# Reading a nanobody's interface with a BlaI/MecI/CopY family regulator

The surface at stake is one face of a target helix and the loop leading into it. I72 offers a greasy patch on that helix, surrounded by polar and acidic neighbours: E71, N75, E76 and D79. The loop contributes A67, K68 and P69, while H54 on a strand and M1 near the start of the chain lie at the edges. The target is a BlaI/MecI/CopY family transcriptional regulator from Cruoricaptor ignavus, and the binder is a nanobody of 115 residues. All structures and binding effects here are computed by a model that judges the interface; none is measured.

Target sequence: MEKLTPAEEHLMLLFWELGEFYLKDAMAALPEPKLHQNTVSTYLKILTKKGFLHAEKEGRLMRYTTAKPREIYANELLDHLIKNYFGGDFDLIQMSYSQHQRPLAKTENSAVSNFLEELTSGKKSKTKKKKKSKK

Starting binder sequence: QVQLVESGGGLVQAGGSLRLSCAASGFTYTPTLMAWYRQAPGKEREWVAAIRVSSGSTKYADSVKGRFTISRDNAKNTVYLQMNSLKPEDTAVYYCYVLADGNYWGQGTQVTVSA

Folding the sequences together gives this model.
């Protein structure tokens, strides 16, 4: 299978959220500090060559669409993990995960905690700002 | 009990066509995505095509884009792969894949494309 480097994976997680986009849309969606436009353009070419994006010329612009779905790549990673680290035995993954679960990180749950506090204050609020995660 | 029943494989000459079918049943949760994979002799299993159940959106591997069409029957959990302009390099065991509450695989159907 074609495997993503950590940087490529970070970008694909963003591009899967976009679905269809131009370079300017990719640049607008990047987290700070932003990669340089030339660097992003190079990654777009790499990801197209790896089969994660389709690129179609539209006049002077290149329109990108996601090719391999996020869920398909996730399944391939799981298959790779089963084959290479668990001897082809899927049940061993479940056993390993159950034995080695770690506690949830508190920082991700801060917005949820604030939301729950509003609900328990005697006033029912159906609207609470969640912390946005960049994708 | 989840069941995936594949059919439509066989032997065909280069340039020919085949249509694969996969009937999926027994799911507690509605499938999210249905797909086809293939595995050629001596190669890793590779993704071929996918269809998202909610939107009907389709995606294809570059090696088959323009030649293969994935579709499904909205009234049934049946996914199809129409394979046109077949090449010897399309020779493989083709597997139906369904993503629902877990990952589910069919038994595979052999497609052989002779020169």
């Amino acid at each position: 299978m074609e495997k993503l480097t950590p940087a490529e994976e970070h970008l694909m997680l963003l591009f899967w959220e976009l679905g269809e986009f131009y370079l300017k849309d990719a640049m607008a969606a990047l987290p700070e500090p932003k990669l340089h436009q030339n660097t992003v353009s190079t990654y777009l070419k790499i990801l197209t060559k790896k089969g994660f994006l389709h690129a179609e010329k539209e006049g002077r612009l290149m329109r990108y669409t996601t090719a391999k779905p996020r869920e398909i790549y996730a399944n391939e990673l799981l298959d790779h993990l089963i084959k290479n680290y668990f001897g082809g035995d899927f049940d061993l993954i479940q056993m390993s995960y159950s034995q080695h679960q770690r506690p949830l990180a508190k920082t991700e749950n801060s917005a949820v905690s604030n939301f729950l506090e509003e609900l328990t204050s005697g006033k029912k609020s159906k609207t609470k700002k969640k912390k946005k995660s960049k994708k | 009990q989840v069941q995936l029943v594949e059919s439509g494989g066989g032997l065909v000459q280069a340039g020919g066509s085949l249509r694969l079918s996969c009937a999926a049943s027994g799911f507690t949760y509605t499938p999210t995505l249905m797909a086809w994979y293939r595995q050629a002799p001596g190669k890793e299993r590779e993704w071929v095509a996918a269809i998202r159940v909610s939107s009907g959106s389709t995606k294809y591997a570059d090696s088959v884009k323009g030649r293969f069409t994935i579709s499904r029957d909205n009234a049934k959990n049946t996914v199809y792969l129409q394979m046109n302009s077949l090449k010897p390099e399309d020779t493989a065991v083709y597997y139906c894949y369904v993503l629902a509450d877990g990952n589910y695989w069919g038994q595979g159907t052999q497609v052989t494309v002779s020169a």

Numbering runs sequentially along each chain as shown, not by an antibody scheme.

In the starting model, binder residues L33 (CDR1), A50 (CDR2) and Y97 (CDR3) all touch target I72. Binder R52 forms a salt bridge with E71, and K59 lies along the T66–P69 loop. Framework residues join in: W47 covers the loop and I72, E44 hydrogen-bonds to the backbone of M1, and D62 and K65 meet H54. This design is the first reference; each trial modifies the current reference, which changes only when a variant is predicted to bind better.

## L33->Y, S55->D and K59->S

Relative to the reference, is the variant with L33->Y in CDR1 and S55->D and K59->S in CDR2 a tighter or a looser binder of the target?

Tighter, by prediction, and it becomes the new reference. L33 touches only I72; Y33 keeps that contact, adds P69 and E71, and hydrogen-bonds to E71. S59 retains only P69 from K59's broader contacts and loses the hydrogen bond to the backbone of T66. Residue 55 has no steady target contact before or after. Elsewhere, R52 loses its salt bridge with E71. Tyrosine's ring and hydroxyl plausibly suit a site where grease meets acid, but the three substitutions arrive together and the gain can't be assigned to one.

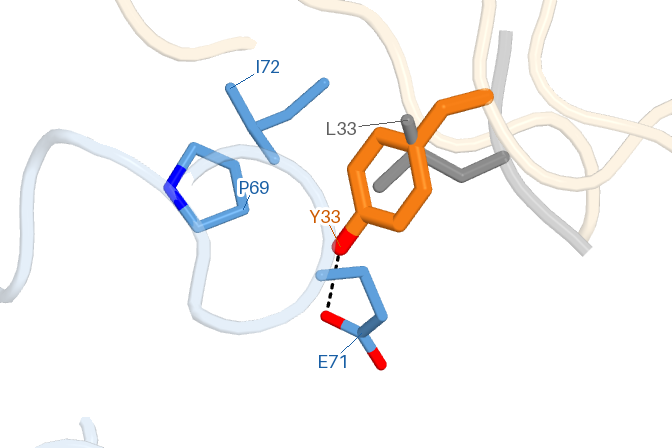
Close-up of L33->Y with target residues P69, E71 and I72; the old side chain is gray, the new one orange and the target's residues blue. The close-ups each come from a single predicted structure, whose polar contacts are dashed; a bond that most other predictions lack is treated as absent in the text.

## Y33->K and S59->T

Answer with up, down, or flat: how does the variant carrying Y33->K and S59->T affect predicted binding?

Down, by a large margin, so the reference stands. Y33 has been touching P69, E71 and I72, and S59 touching P69. For the variant, the model finds no placement reliable enough to read new contacts from. Lysine's positive charge might look attractive beside E71, but it gives up the aromatic ring, which may cost more than the charge returns. S59->T is a smaller change, though its share of the loss is unknown.

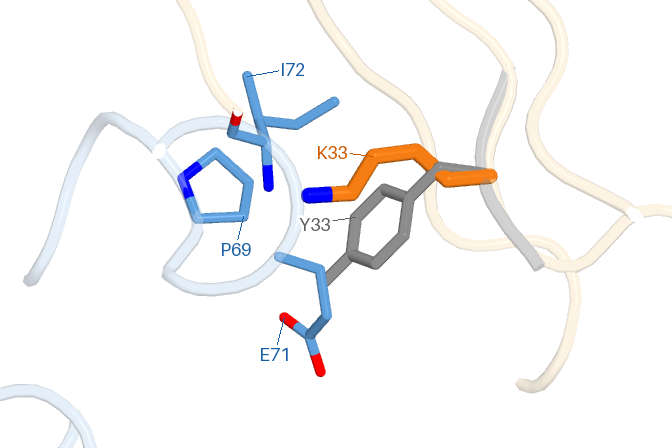
Close-up of Y33->K, laid onto the earlier design's pose, with target residues P69, E71 and I72.

## Y33->F and Y97->F

Would trading two tyrosines for phenylalanines, Y33->F in CDR1 and Y97->F in CDR3, help or hurt the interaction with the target?

Hurt, according to the prediction, and the reference is kept. F33 still touches P69, E71 and I72 but no longer hydrogen-bonds to E71. F97 keeps Y97's contact with I72 and also meets N75. Since both rings stay in contact, the missing hydroxyls are the likelier cause, with the lost bond to E71 the visible example. The trial doesn't separate the two positions.

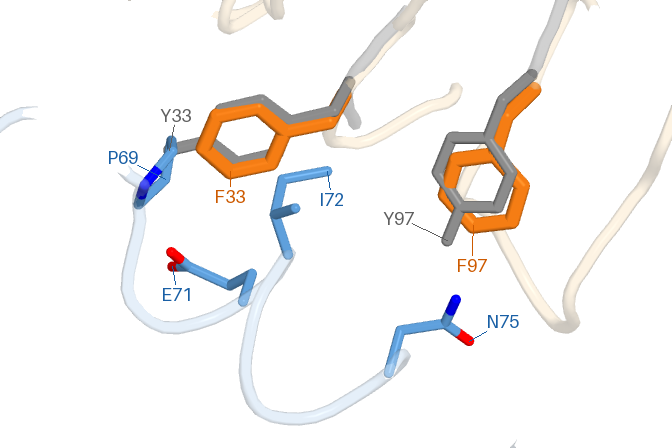
Close-up of Y33->F and Y97->F with target residues P69, E71, I72 and N75.

## Y33->E, A50->P and Y97->H

Is the variant with Y33->E, A50->P and Y97->H predicted to be a tighter or a looser binder than the reference?

Much looser, and it is set aside. All three positions touch I72 in the reference, and Y33 also reaches P69 and E71. The variant has no trustworthy modelled pose, so its own contacts remain unknown. Glutamate at 33 would place a negative charge near the target's E71, where repulsion is expected. That may contribute, but A50->P and Y97->H could matter just as much.

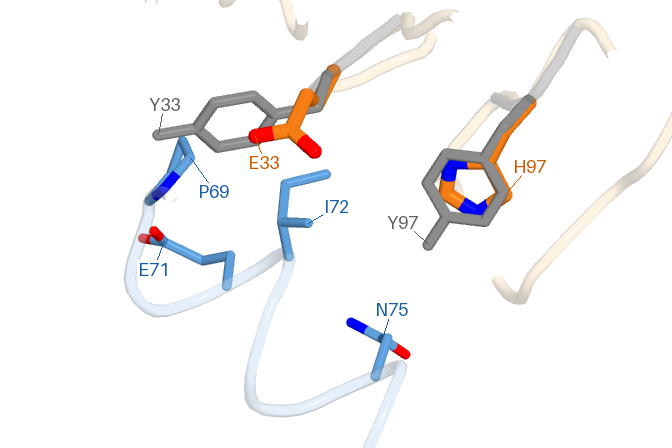
Close-up of Y33->E and Y97->H, laid onto the earlier design's pose, with target residues P69, E71, I72 and N75.

## S59->I

Up, down, or flat: what does S59->I, a single substitution in CDR2, do to predicted binding?

Down, and steeply; the reference remains. S59 sits against P69 on the target's loop, and the isoleucine variant yields no dependable pose. Here the substitution stands alone, so the predicted loss belongs to it. Bulk by itself is a weak explanation, because the starting design carries the larger K59. Isoleucine's lack of any polar group in its side chain may be the greater problem.

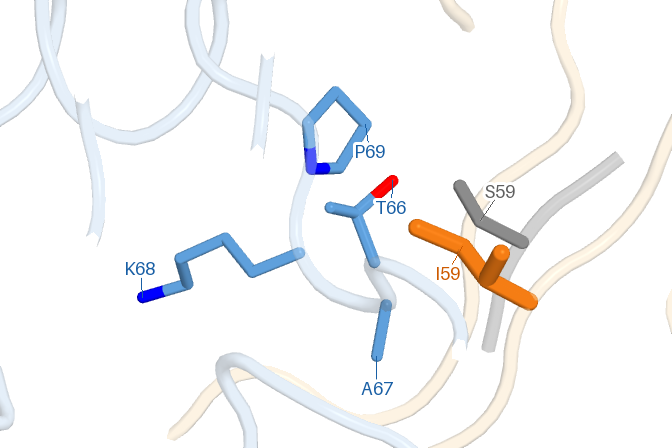
Close-up of S59->I with target residues T66, A67, K68 and P69.

## G102->V and N103->S

Would G102->V and N103->S, neighbours in CDR3, help or hurt the interaction with the target?

Help, the model predicts, and the pair is carried into the new reference. N103 touches N75 and hydrogen-bonds to it; S103 makes only a marginal contact there. Residue 102 has no steady target contact as glycine or as valine. On paper the interface has lost something, so the contacts don't explain the improvement, and nothing shows which substitution supplies it.

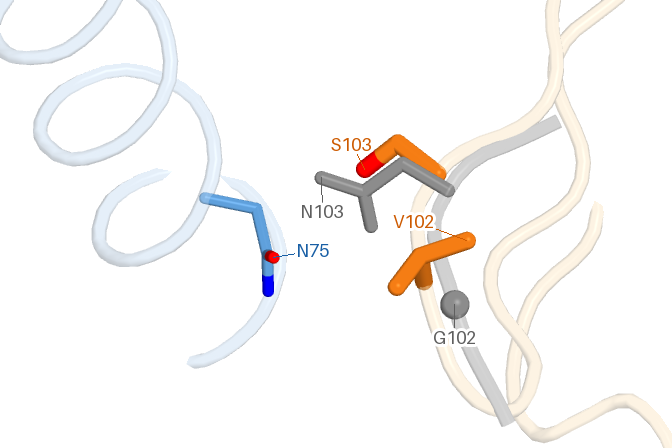
Close-up of N103->S and G102->V with target residue N75.

## Y97->R

Does Y97->R in CDR3 make a tighter or a looser binder than the reference?

Tighter, in the model's estimate, and it becomes the new reference. Y97 rests against I72. R97 leaves that contact, moves to N75 and forms a salt bridge with D79, while nearby L99 now touches E71. The positive charge matches an acidic stretch of helix, which is the likely reason. With only one substitution made, the predicted gain can be credited to arginine.

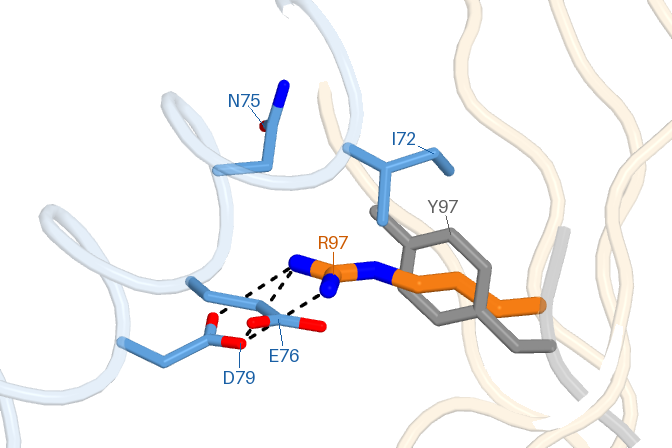
Close-up of Y97->R with target residues I72, N75, E76 and D79.

## Y29->F

Answer with up, down, or flat: how does Y29->F in CDR1 affect predicted binding?

Flat; the variant is about level with the reference, which is retained. Neither Y29 nor F29 has a steady target contact. The variant's model does lack the hydrogen bond from S59 to the backbone of A67, yet the overall prediction hardly moves. The hydroxyl at position 29 appears dispensable.

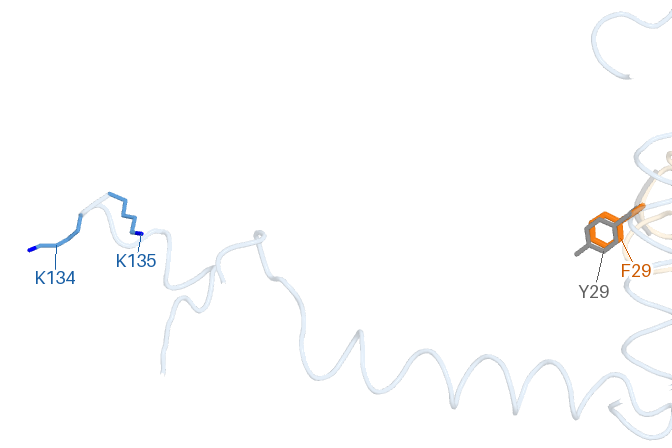
Close-up of Y29->F with target residues K134 and K135.

## Y33->F and L99->W

Would Y33->F together with L99->W in CDR3 help or hurt the interaction?

Hurt, and badly, by prediction; the reference stays. F33 keeps E71 but loses P69, I72 and the hydrogen bond. W99 gives up E71, holds N75, adds I72 and hydrogen-bonds to the backbone of N75. The whole binder shifts, however, losing Y37's contact with E76, E44's hydrogen bond to the backbone of M1, and the one from Y60's backbone to H54. Tryptophan's much larger side chain may force that shift, although Y33->F changes at the same time.

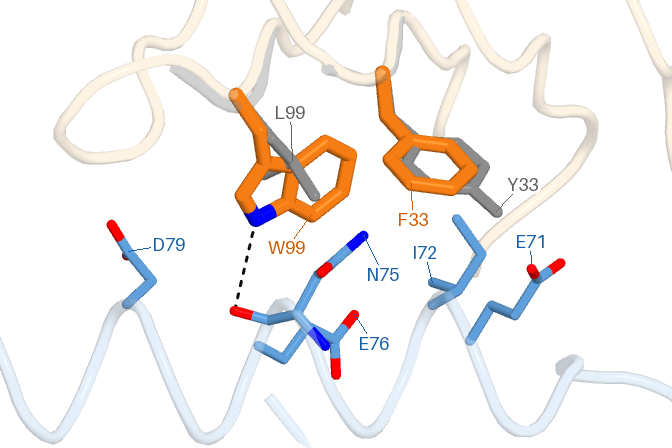
Close-up of Y33->F and L99->W, with the old binder laid onto the new pose, and target residues E71, I72, N75, E76 and D79.

## A50->M

Is the A50->M variant, altered only in CDR2, predicted to bind the target more tightly or more loosely than the reference?

Far more loosely, so it goes no further. A50 is a small side chain resting against I72. With methionine there, the model can't settle on a credible pose. Methionine is also greasy, so the character of the contact should suit I72; its greater size is the more likely obstacle. As the only substitution, it accounts for the predicted loss.

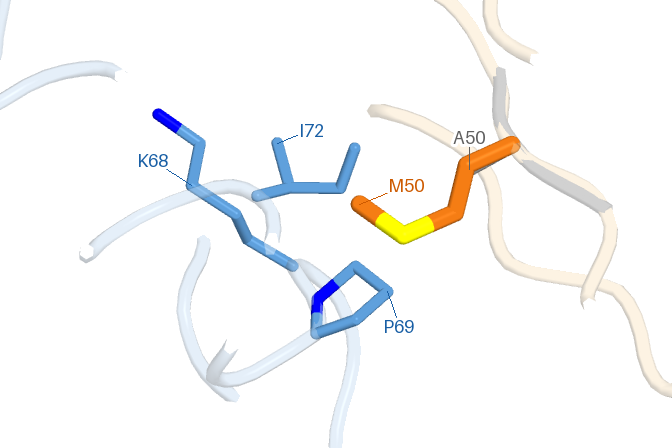
Close-up of A50->M, laid onto the earlier design's pose, with target residues K68, P69 and I72.

## Y29->K and Y33->E

Up, down, or flat: where does predicted binding go with Y29->K and Y33->E, both in CDR1?

Down, a long way, and the reference is unchanged. Y29 has no steady target contact to lose, whereas Y33 touches P69, E71 and I72 and hydrogen-bonds to E71. The variant's pose is too uncertain to interpret. Glutamate facing E71 again suggests repulsion between like charges, though Y29->K can't be cleared of a part.

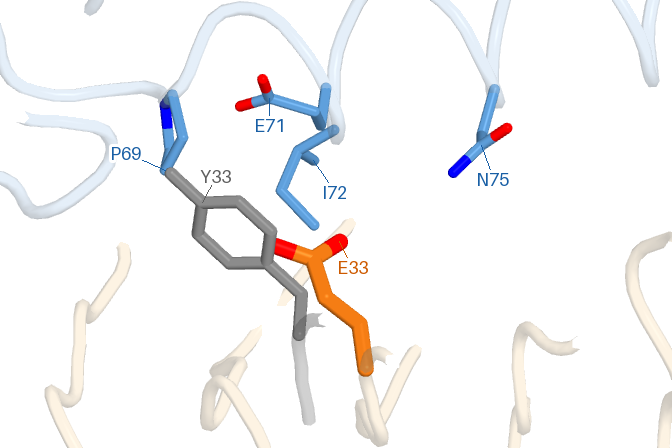
Close-up of Y33->E with target residues P69, E71, I72 and N75.

## Y29->H, Y33->L and R97->I

Would Y29->H, Y33->L and R97->I help or hurt the interaction with the target?

Hurt, the prediction says, and the reference holds. L33 keeps P69 and I72 but loses E71, hydrogen bond included. I97 has no steady contact, so the salt bridge with D79 is gone. H29, like Y29, touches nothing steadily. The pose shifts, restoring R52's salt bridge with E71 and giving S103 a hydrogen bond to N75, but A50 loses I72 and S59 loses P69. Replacing polar and charged side chains with greasy ones beside acidic residues fits the result, without showing which substitution costs most.

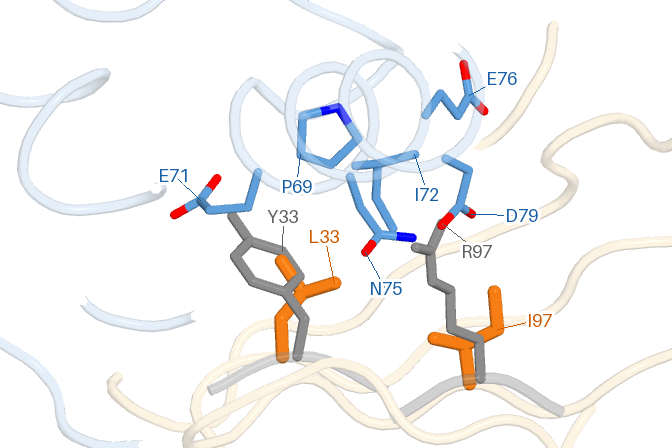
Close-up of Y33->L and R97->I with target residues P69, E71, I72, N75, E76 and D79.

## S103->L

Does S103->L, a lone substitution in CDR3, give a tighter or a looser predicted binder?

Much looser; the reference is kept. S103 has only a slight contact with N75, and the leucine variant has no pose worth reading. A residue that contributes little contact can still be sensitive to replacement. Leucine is larger and greasy where serine is small and polar, a poor expected match for N75.

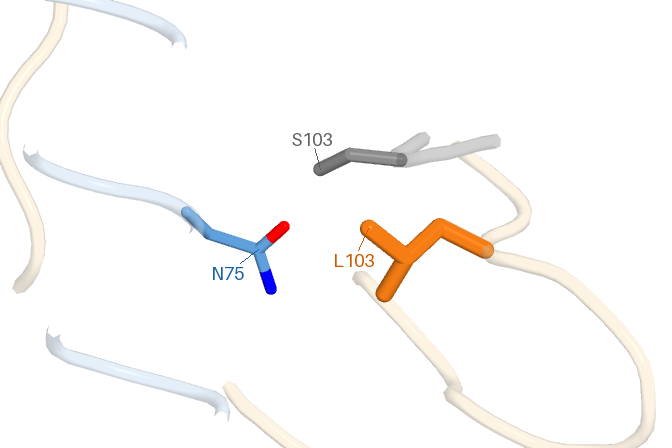
Close-up of S103->L with target residue N75.

## R97->D and S103->I

Up, down, or flat: how do R97->D and S103->I, both in CDR3, change predicted binding?

Down, and the reference stays in place. D97 hydrogen-bonds to N75 but can't replace R97's salt bridge with D79. I103 finds new contacts with L78 and D79 as the pose shifts, and L99 reaches I72, while S59 loses its hydrogen bond to the backbone of A67. Reversing the charge at 97 near an acidic residue is a reasonable explanation, but the effect of S103->I is not isolated.

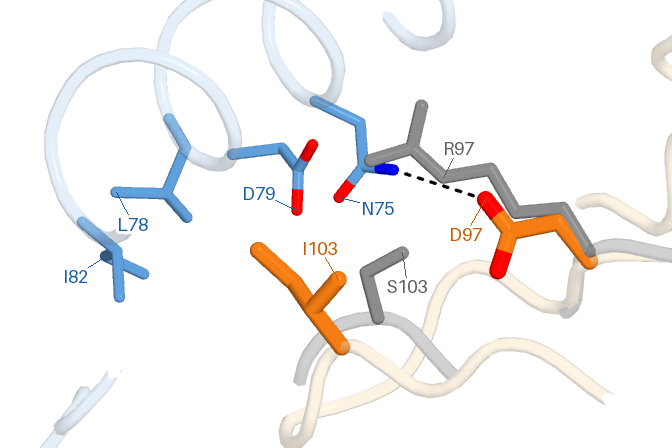
Close-up of S103->I and R97->D, with the old binder laid onto the new pose, and target residues N75, L78, D79 and I82.

## Y33->L and S59->D

Would Y33->L and S59->D help or hurt the interaction?

Hurt, severely, in the model's view, and the reference is again retained. Y33 brings its contacts with P69, E71 and I72 and its hydrogen bond to E71; S59 touches P69 and hydrogen-bonds to the backbone of A67. No reliable pose shows what replaces them. Leucine has no polar group with which to bond to E71, which may explain part of the loss; the share due to S59->D is unknown.

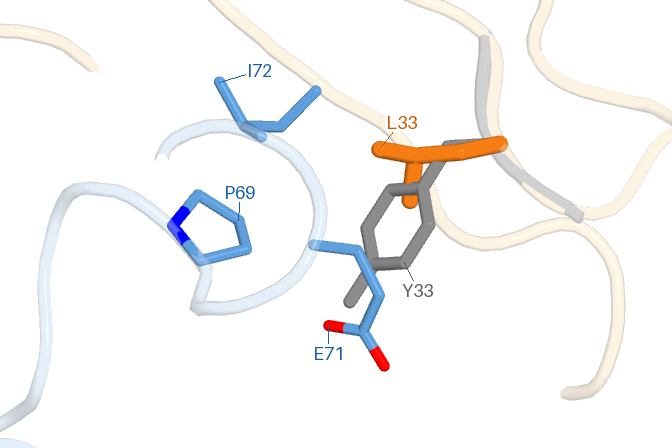
Close-up of Y33->L, laid onto the earlier design's pose, with target residues P69, E71 and I72.

## The best design and what this target wants

The best design is the reference set by Y97->R. It differs from the start by L33->Y, S55->D, K59->S, Y97->R, G102->V and N103->S, and is predicted to bind far better, with moderate confidence in its modelled interface.

Final binder sequence: QVQLVESGGGLVQAGGSLRLSCAASGFTYTPTYMAWYRQAPGKEREWVAAIRVSDGSTSYADSVKGRFTISRDNAKNTVYLQMNSLKPEDTAVYYCRVLADVSYWGQGTQVTVSA

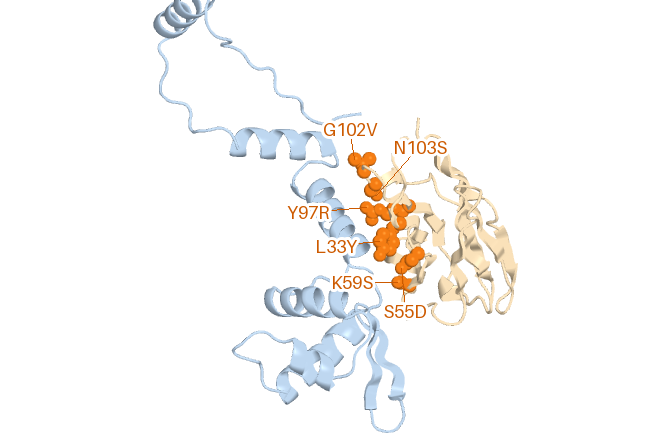
The whole final complex, with the target pale blue, the binder pale orange, and the side chains that differ from the start shown as orange spheres.

The predictions favor a binder that meets I72 with compact or aromatic side chains and answers the surrounding acids with polar or positive ones.

At binder position 33, they favor tyrosine, which touches P69, E71 and I72 and hydrogen-bonds to E71. Phenylalanine, leucine, lysine and glutamate all appear in weaker variants, but always alongside other substitutions. At 97, arginine is the clearest gain, pairing with D79; aspartate and isoleucine there accompany losses.

At 50, keep alanine against I72, since methionine alone is predicted to be very costly. At 59, serine suits the A67–P69 loop. Isoleucine alone does great predicted harm, while threonine and aspartate are tested only in company. At 103, small and polar is the safer choice: leucine alone fares very poorly. At 99, leucine touches E71 and N75, and tryptophan appears only in a much weaker pair.

Position 29 tolerates loss of its hydroxyl. Framework residues Y37, E44, W47, Y60, D62 and K65 complete the modelled interface but are never varied, so their importance is untested. The main things to avoid are added bulk at 50, greasy replacements at 59 and 103, and, more tentatively, negative charge at 33 or 97.